The target was CGI121, a subunit of the EKC/KEOPS complex from the yeast Candida glabrata. Its binding site was a mostly helical surface, where tyrosines and aliphatic side chains lay among polar and charged ones.

Target sequence: MNFKIPQFPDFEISITAFENVTNSESIRSKVATLPYAFLDARMIYSQEQLYAALYRVLVEQNYNKLRTKTIHSEIMLCLSPTSNIGDAFKKFGIKEDSSTVICLHIKDRSDEPELPSLSSIVEGQEISLSKEFINQHRDIGMVGHVYKINGEMIENSTEDQVSSMIVNMIQLRGL

The starting design, a 64-residue minibinder: MRRLTEETAEELVRLMRRLGFPRAARQFRRAFRRARREGDRRIMARLRFLFPYHPEGLREEVRQ

Computed backbone of the complex, before any changes:
């Protein structure tokens, strides 16, 4: 899936999902050298959560305020409810045991880097990112633990309410 | 793209309170007034995301 955020026309975002991934340890060991972010799909509650983090990454990029080494690694920090970089990578990034992952690339139209093929990196089934994919693979217990939202509250709230709690945290952190 | 003004920010505060997020609404209002007073364009840009998200529901580009 490719799209732009209207406020940042110089960037194009690509999102690709994978199921049945068998080589997450290998990917994780080399991810710092790749022009991608790999997220553990268990930590993604909604499409709105992803969009909120991507928007914030582009704001930080635009004002030259990235706190991590790359625009892709910044996605994990922006998803995080805290400002600890290592914790954000640990909580949201691909894990050794990840079987379902979401891969992101942010293309800057002023750059033309050679992009290694995802089929050469990921051993798994490529699938379109969708609300159905997100709902199928999210781990509500993990999400609640990381965002410090009571598990019973999550279960008793609408999907839109939980998504709004997370979006608020992503945009308002540190303010 | 909607602009955050004193009027539209207060509309968002009222909406966030109705949706059950009174603490986030206070945090948003405080951050908006500080960013406006200090001319902090970066923080204002972050806060603008919340306006189209909450008053108009989910953005269509991320719904699937």
């Amino acid at each position: 899936m490719n799209f732009k955020i209207p406020q940042f026309p110089d960037f194009e975002i690509s999102i690709t999902a994978f199921e049945n991934v068998t080589n997450s340890e290998s990917i994780r060991s080399k991810v710092a050298t790749l022009p991608y972010a790999f997220l553990d799909a268990r930590m993604i509650y909604s499409q709105e959560q992803l969009y909120a983090a991507l928007y914030r990454v582009l704001v930080e990029q635009n004002y030259n305020k990235l706190r991590t080494k790359t625009i892709h690694s910044e996605i994990m920090l922006c998803l995080s409810p805290t400002s600890n970089i290592g914790d954000a990578f640990k909580k949201f990034g691909i894990k050794e045991d990840s079987s379902t992952v979401i891969c992101l690339h942010i293309k800057d139209r002023s750059d033309e880097p050679e992009l290694p093929s995802l089929s050469s990196i990921v051993e798994g089934q490529e699938i379109s990112l969708s609300k159905e994919f997100i709902n199928q693979h999210r781990d509500i217990g993990m999400v609640g633990h990381v965002y410090k939202i009571n598990g019973e509250m999550i279960e008793n709230s609408t999907e839109d309410q939980v998504s709004s709690m997370i979006v608020n945290m992503i945009q308002l952190r540190g303010l | 793209m909607r602009r955050l003004t004193e009027e539209t920010a207060e509309e968002l505060v009222r909406l966030m309170r109705r949706l059950g997020f009174p603490r986030a609404a206070r945090q948003f209002r405080r951050a908006f007034r500080r960013a406006r007073r200090e001319g902090d364009r970066r923080i204002m840009a972050r806060l603008r995301f919340l306006f189209p998200y909450h008053p108009e529901g989910l953005r269509e580009e991320v719904r699937q």

Every structure and binding outcome here was computed, not measured. Each trial mutated the baseline, meaning the best binder so far.

The first trial put glutamate in place of Arg42, in helix 3, and alanine in place of Val62, in helix 4. Arg42 had formed a salt bridge with the target's Glu60 and leaned on its Tyr63 and Lys65, while Val62 had touched target Gln47, Glu48 and Tyr51. The variant showed essentially unchanged predicted binding. Ala62 had no steady partner, and Glu42 sat near the like charge of target Glu60 but paired with Lys65. With both charges on offer, one salt bridge may have substituted for another.

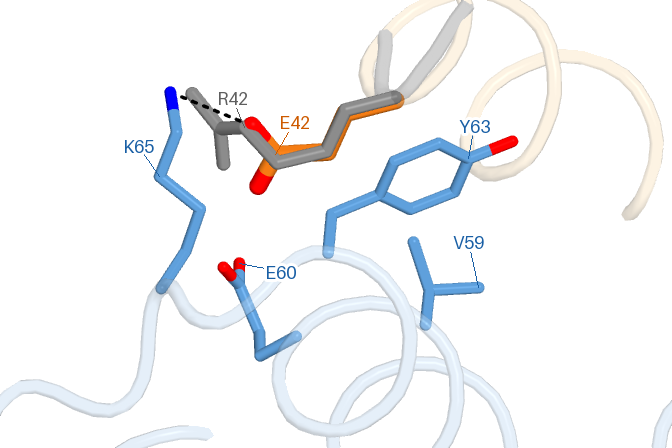
Glutamate (orange) in place of Arg42 (gray), with target Val59, Glu60, Tyr63 and Lys65 in blue. In every panel, a dashed line is a polar contact in that particular model; the text goes by what most predictions agree on, which may be fewer bonds.

Next came tyrosine in place of Ala31, in helix 2, and leucine in place of Phe49, in helix 3. Ala31 had rested against target Leu175, and Phe49 among target Tyr51, Ala52, Tyr55, Val167 and Gln171. Binding-wise, the variant was predicted to be severely impaired. The binder could no longer be placed reliably on the target. Leucine may have underfilled the ring's space, or tyrosine may have crowded Leu175, but the two effects could not be separated.

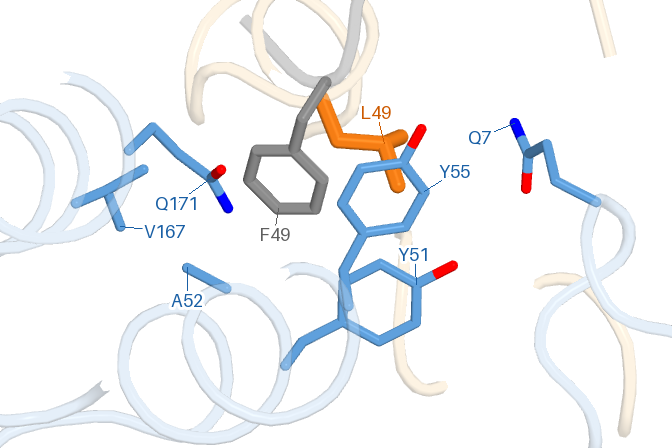
Leucine in place of Phe49, with target Tyr51, Ala52, Tyr55, Val167 and Gln171.

The third trial placed alanine in place of Tyr53, a loop residue that only grazed target Glu48, Ser164 and Val167. Under this mutation, modelled binding was about the same. Ala53 made no lasting contact; binder Leu50 picked up target Val167 and Asn168, while binder Phe49 lost target Tyr51. The loop tyrosine had apparently contributed little.

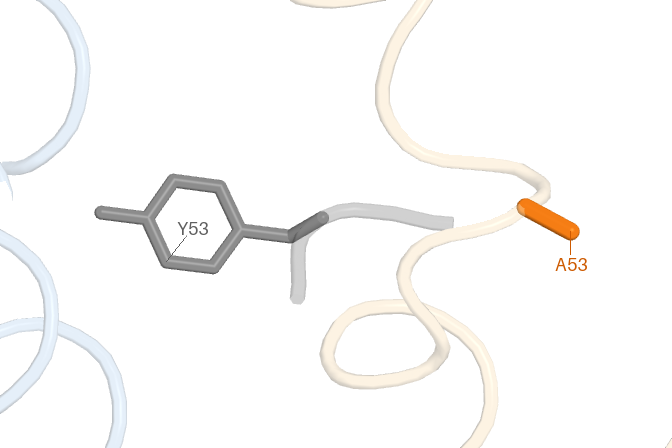
Alanine in place of Tyr53, with the old binder laid onto the new pose.

Leucine in place of Phe21 altered a loop residue that lay against target Ser164 and Met165. By the prediction, this probably made no difference to binding. Leu21 kept only the Met165 contact, which suggested that a smaller hydrophobic side chain was enough here.

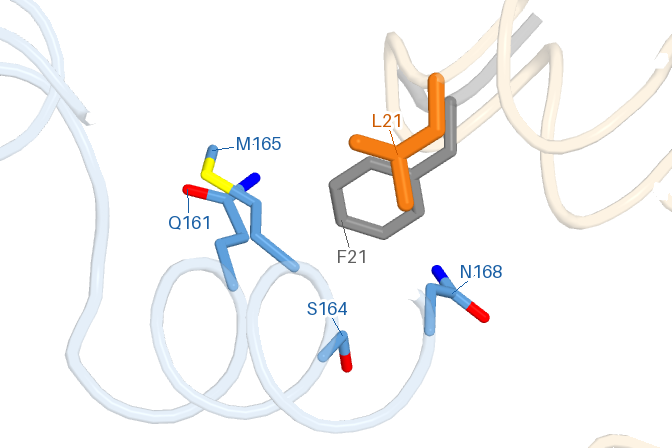
Leucine in place of Phe21, with target Gln161, Ser164, Met165 and Asn168.

The fifth trial combined valine in place of Ile43, a helix 3 neighbour of target Leu175, with alanine in place of the lightly engaged Tyr53. The computed outcome for engagement of the target was no real change. Val43 still reached Leu175, so isoleucine's extra carbon seemed dispensable, and Ala53 again had no steady partner.

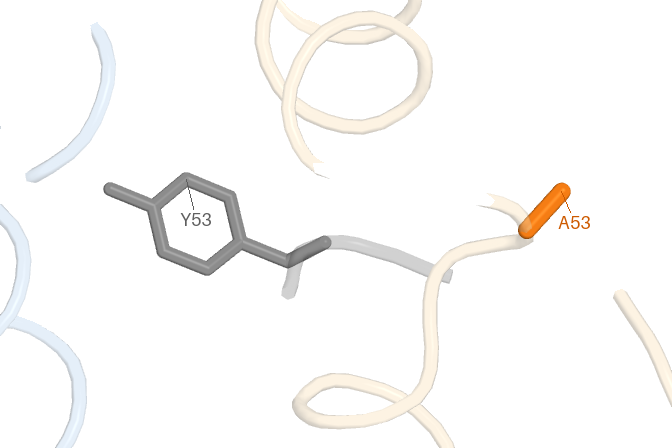
Alanine in place of Tyr53, with the old binder overlaid on the double mutant's pose.

Glutamate in place of Arg41 reversed a charge in helix 3, where the arginine had lain against target Tyr63. This variant showed much the same predicted binding as the baseline. Glu41 touched Tyr63 too, so the contact probably depended on the side chain's carbon stem more than its charged tip.

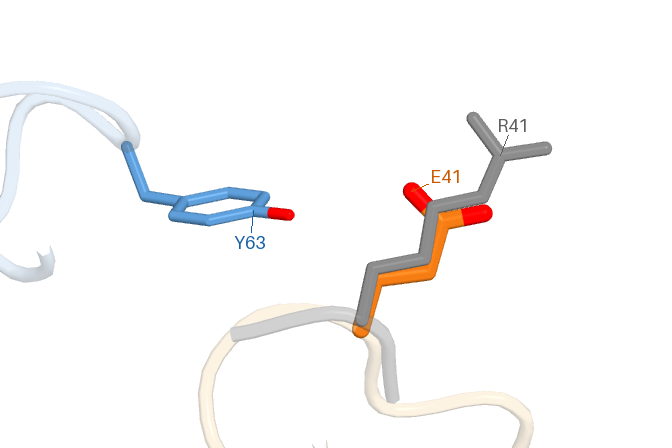
Glutamate in place of Arg41, beside target Tyr63.

The seventh trial put arginine in place of Met1, at the chain's start, and alanine in place of Gln27, in helix 2. Met1 had touched target Gln7; Gln27 had rested on target Leu172 and hydrogen-bonded to the backbone of Leu172 and Leu175. In terms of modelled binding, the variant was about unchanged. Arg1 found no steady partner, and Ala27 merely brushed Leu172. Either the lost bonds were worth little, or new ones, such as that from binder Tyr53 to target Ser163, compensated.

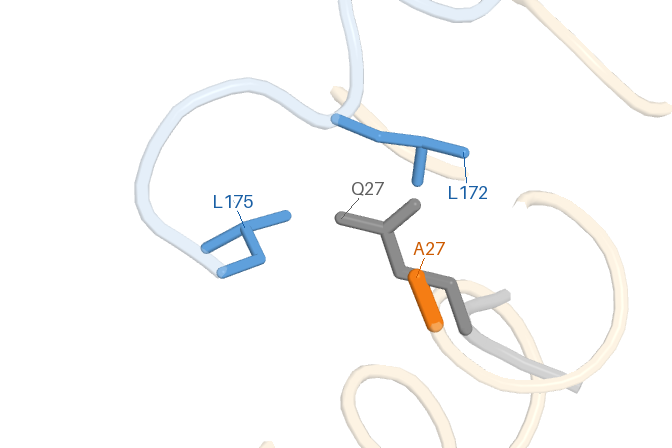
Alanine in place of Gln27, with target Leu172 and Leu175.

Then came glutamate in place of Arg46, in helix 3. The arginine had hydrogen-bonded to the backbone of target Gln171 and Arg173 and lain against the target's Val59, Leu175 and like-charged Arg56. Under this mutation, predicted binding was far worse. The binder adopted a different pose, in which Glu46 held no steady contact. An acid might have looked a natural partner for Arg56, but glutamate is shorter than arginine and cannot donate hydrogen bonds to backbone carbonyls. That reach and bonding likely outweighed any charge repulsion.

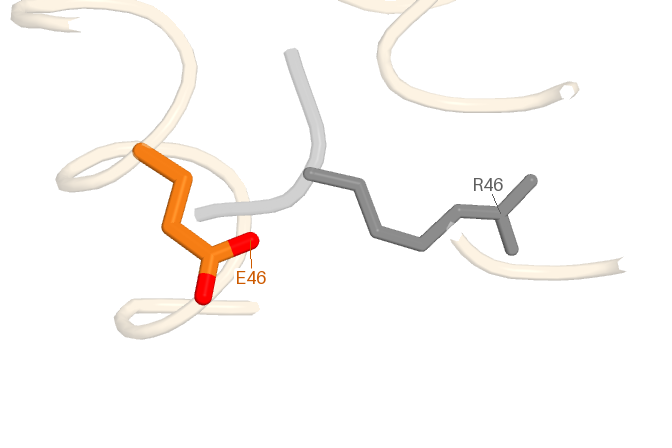
Glutamate in place of Arg46, with the old binder superimposed on the new pose.

The ninth trial, still built on the starting design, put glutamine in place of Ala24, in helix 2, and aspartate in place of Glu61, in helix 4. Ala24 had touched only target Asn168, and Glu61 had no regular partner. The pair probably improved binding, according to the prediction, and became the baseline. Gln24 lay against target Met165 and Asn168, hydrogen-bonding to Asn168 and to the Met165 backbone. Binder Phe28 also gained target Leu172, and binder Leu50 gained target Val167 and Asn168. Since Asp61 stayed unengaged, the glutamine's longer reach and amide group were the likelier cause, though neither mutation was tested alone.

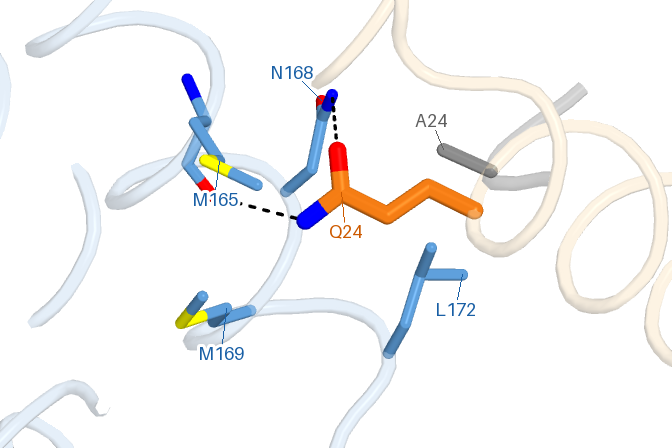
Glutamine in place of Ala24, with target Met165, Asn168, Met169 and Leu172.

Glutamine in place of Tyr53 followed. In this baseline, the loop tyrosine touched target Glu48 and Val167 and hydrogen-bonded to target Ser163. The predicted outcome for engagement of the target was a slight improvement, and the mutation was carried forward. Gln53 made no steady contact, so the contacts did not explain the gain. Nor was losing the ring an obvious answer, as alanine here had been neutral in the starting design.

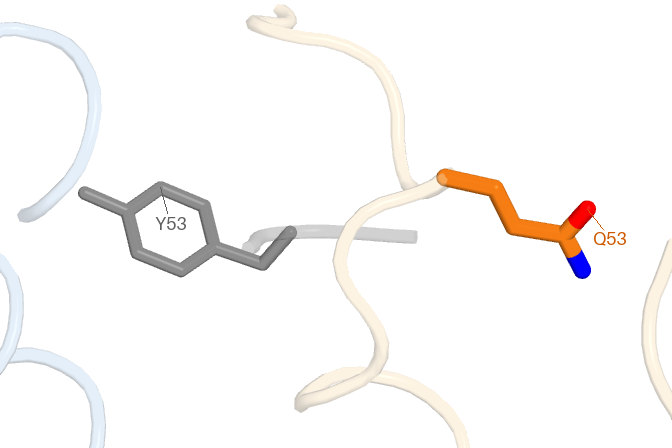
Glutamine in place of Tyr53, with the old binder laid onto the new pose.

The eleventh trial put alanine in place of Gln24, the hydrogen-bonding partner of target Met165 and Asn168, and isoleucine in place of Gly57, a helix 4 residue that skimmed target Phe3 and Tyr51. The variant showed reduced predicted binding and was set aside. Ala24 touched Asn168 without either hydrogen bond, Ile57 had no steady partner, and binder Gln27 lost its bond to the target's Leu175 backbone. This strengthened the case for Gln24, although replacing a flexible glycine with a bulky residue could also have hurt.

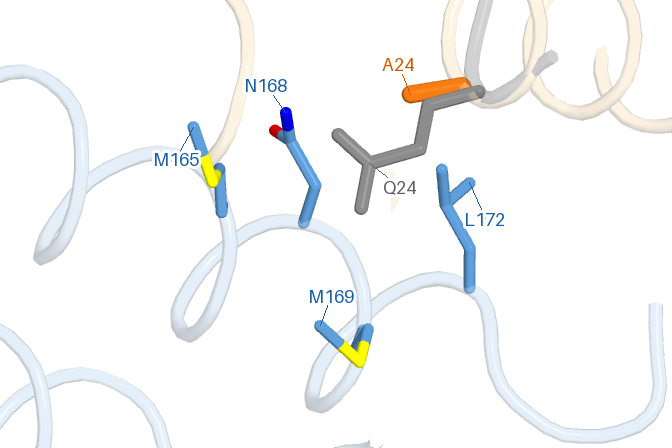
Alanine in place of Gln24, with target Met165, Asn168, Met169 and Leu172.

Tryptophan in place of Ala45, in helix 3, came with threonine in place of Arg59, in helix 4. Ala45 had touched target Val59 and hydrogen-bonded through its backbone to target Tyr55; Arg59 had scarcely reached target Glu48. Binding-wise, the variant was computed to be about level with the baseline. Trp45 kept both interactions and added target Gln7 and Tyr63, while Thr59 made no regular contact. There seemed to be room for a large ring, but no evident reward.

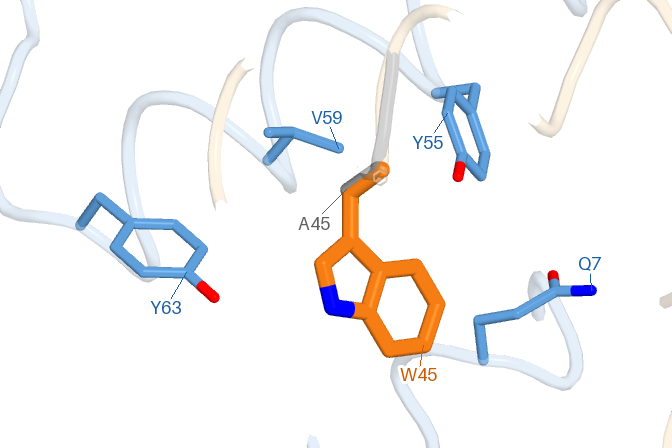
Tryptophan in place of Ala45, with target Gln7, Tyr55, Val59 and Tyr63.

The next trial put asparagine in place of Leu58 and leucine in place of Arg59, both in helix 4. Leu58 had touched the target's Phe3, Gln47, Leu50 and Tyr51, with a backbone hydrogen bond to Gln47, and Arg59 had grazed target Glu48. Under these mutations, expected binding was largely unaffected. Neither new residue held onto the target, which suggested that this helix's contacts carried little weight.

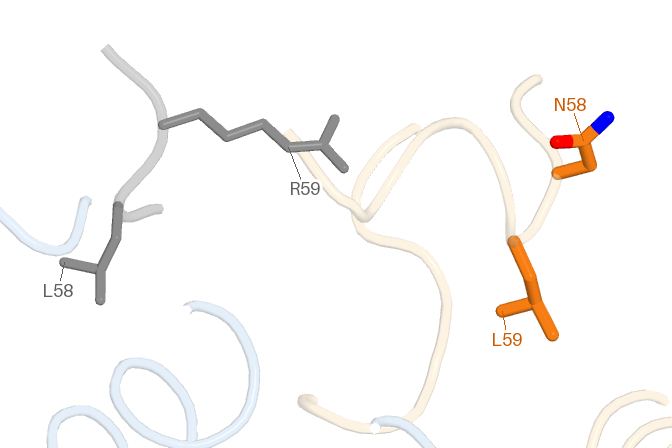
Asparagine in place of Leu58 and leucine in place of Arg59, with the old binder overlaid on the new pose.

Glycine in place of Ala25, in helix 2, was paired with leucine in place of Phe51, in a binder loop. Neither old residue had a steady target contact. Going by the prediction, the pair probably improved binding, and it became the baseline. The new residues had no steady target contact either, leaving the gain unexplained. A subtle adjustment of the binder's own fold was one possibility.

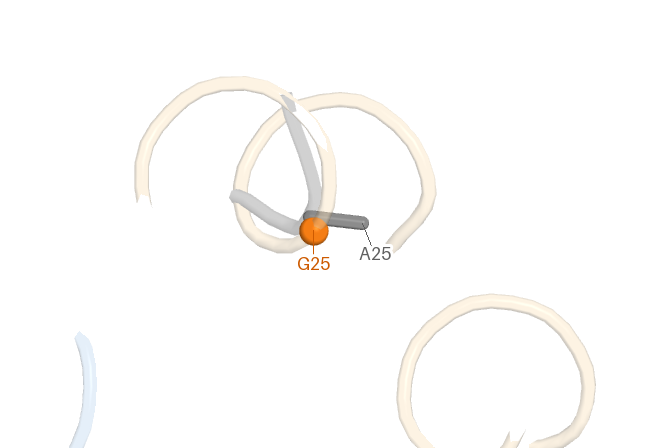
Glycine in place of Ala25, in close-up.

Methionine in place of Asp61 changed a helix 4 residue with no regular target partner. The modelled outcome for engagement of the target was no appreciable change, so the baseline stood. Met61 reached target Thr158, Asp160 and Gln161, another hint that contacts from this helix counted for little.

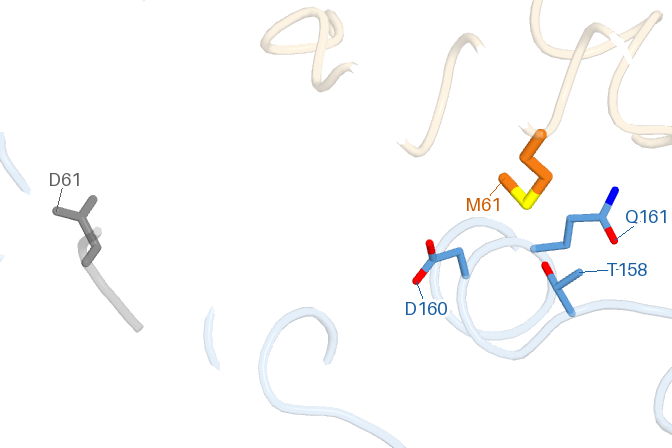
Methionine in place of Asp61, with target Thr158, Asp160 and Gln161 and the old binder laid onto the new pose.

The best design therefore came from the fourteenth trial and carried five mutations, giving it Gln24, Gly25, Leu51, Gln53 and Asp61. Its predicted binding was far better than the starting design's, and its interface was modelled with confidence.

Final sequence: MRRLTEETAEELVRLMRRLGFPRQGRQFRRAFRRARREGDRRIMARLRFLLPQHPEGLREDVRQ

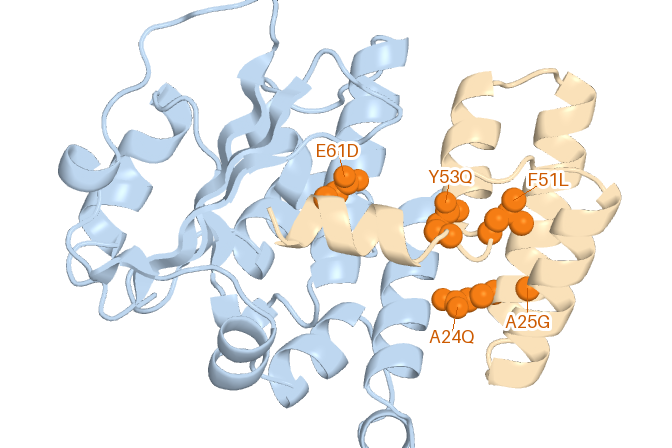
The final complex, with the target in pale blue, the binder in pale orange and the side chains that differ from the start as orange spheres.

Overall, the predictions favored an interface carried by binder helices 2 and 3. In helix 3, that meant a long hydrogen-bond donor, Arg46, reaching the target backbone at Gln171 and Arg173; an aromatic Phe49 among target Tyr51, Tyr55 and Val167; and a hydrophobic Leu50 against target Val167 and Leu172. In helix 2, it meant an amide, Gln24, bonding to target Met165 and Asn168, and perhaps a small residue at position 31 beside target Leu175. Away from the contacts, they favored Gly25 with Leu51 and, slightly, Gln53.

Binder positions 41 and 42 tolerated either charge, and positions 21 and 43 accepted smaller hydrophobic residues, while extra contacts from positions 45 and 61 brought no predicted gain. The changes to avoid, by these predictions, were glutamate at position 46, tyrosine at 31 together with leucine at 49, and alanine at 24 together with isoleucine at 57.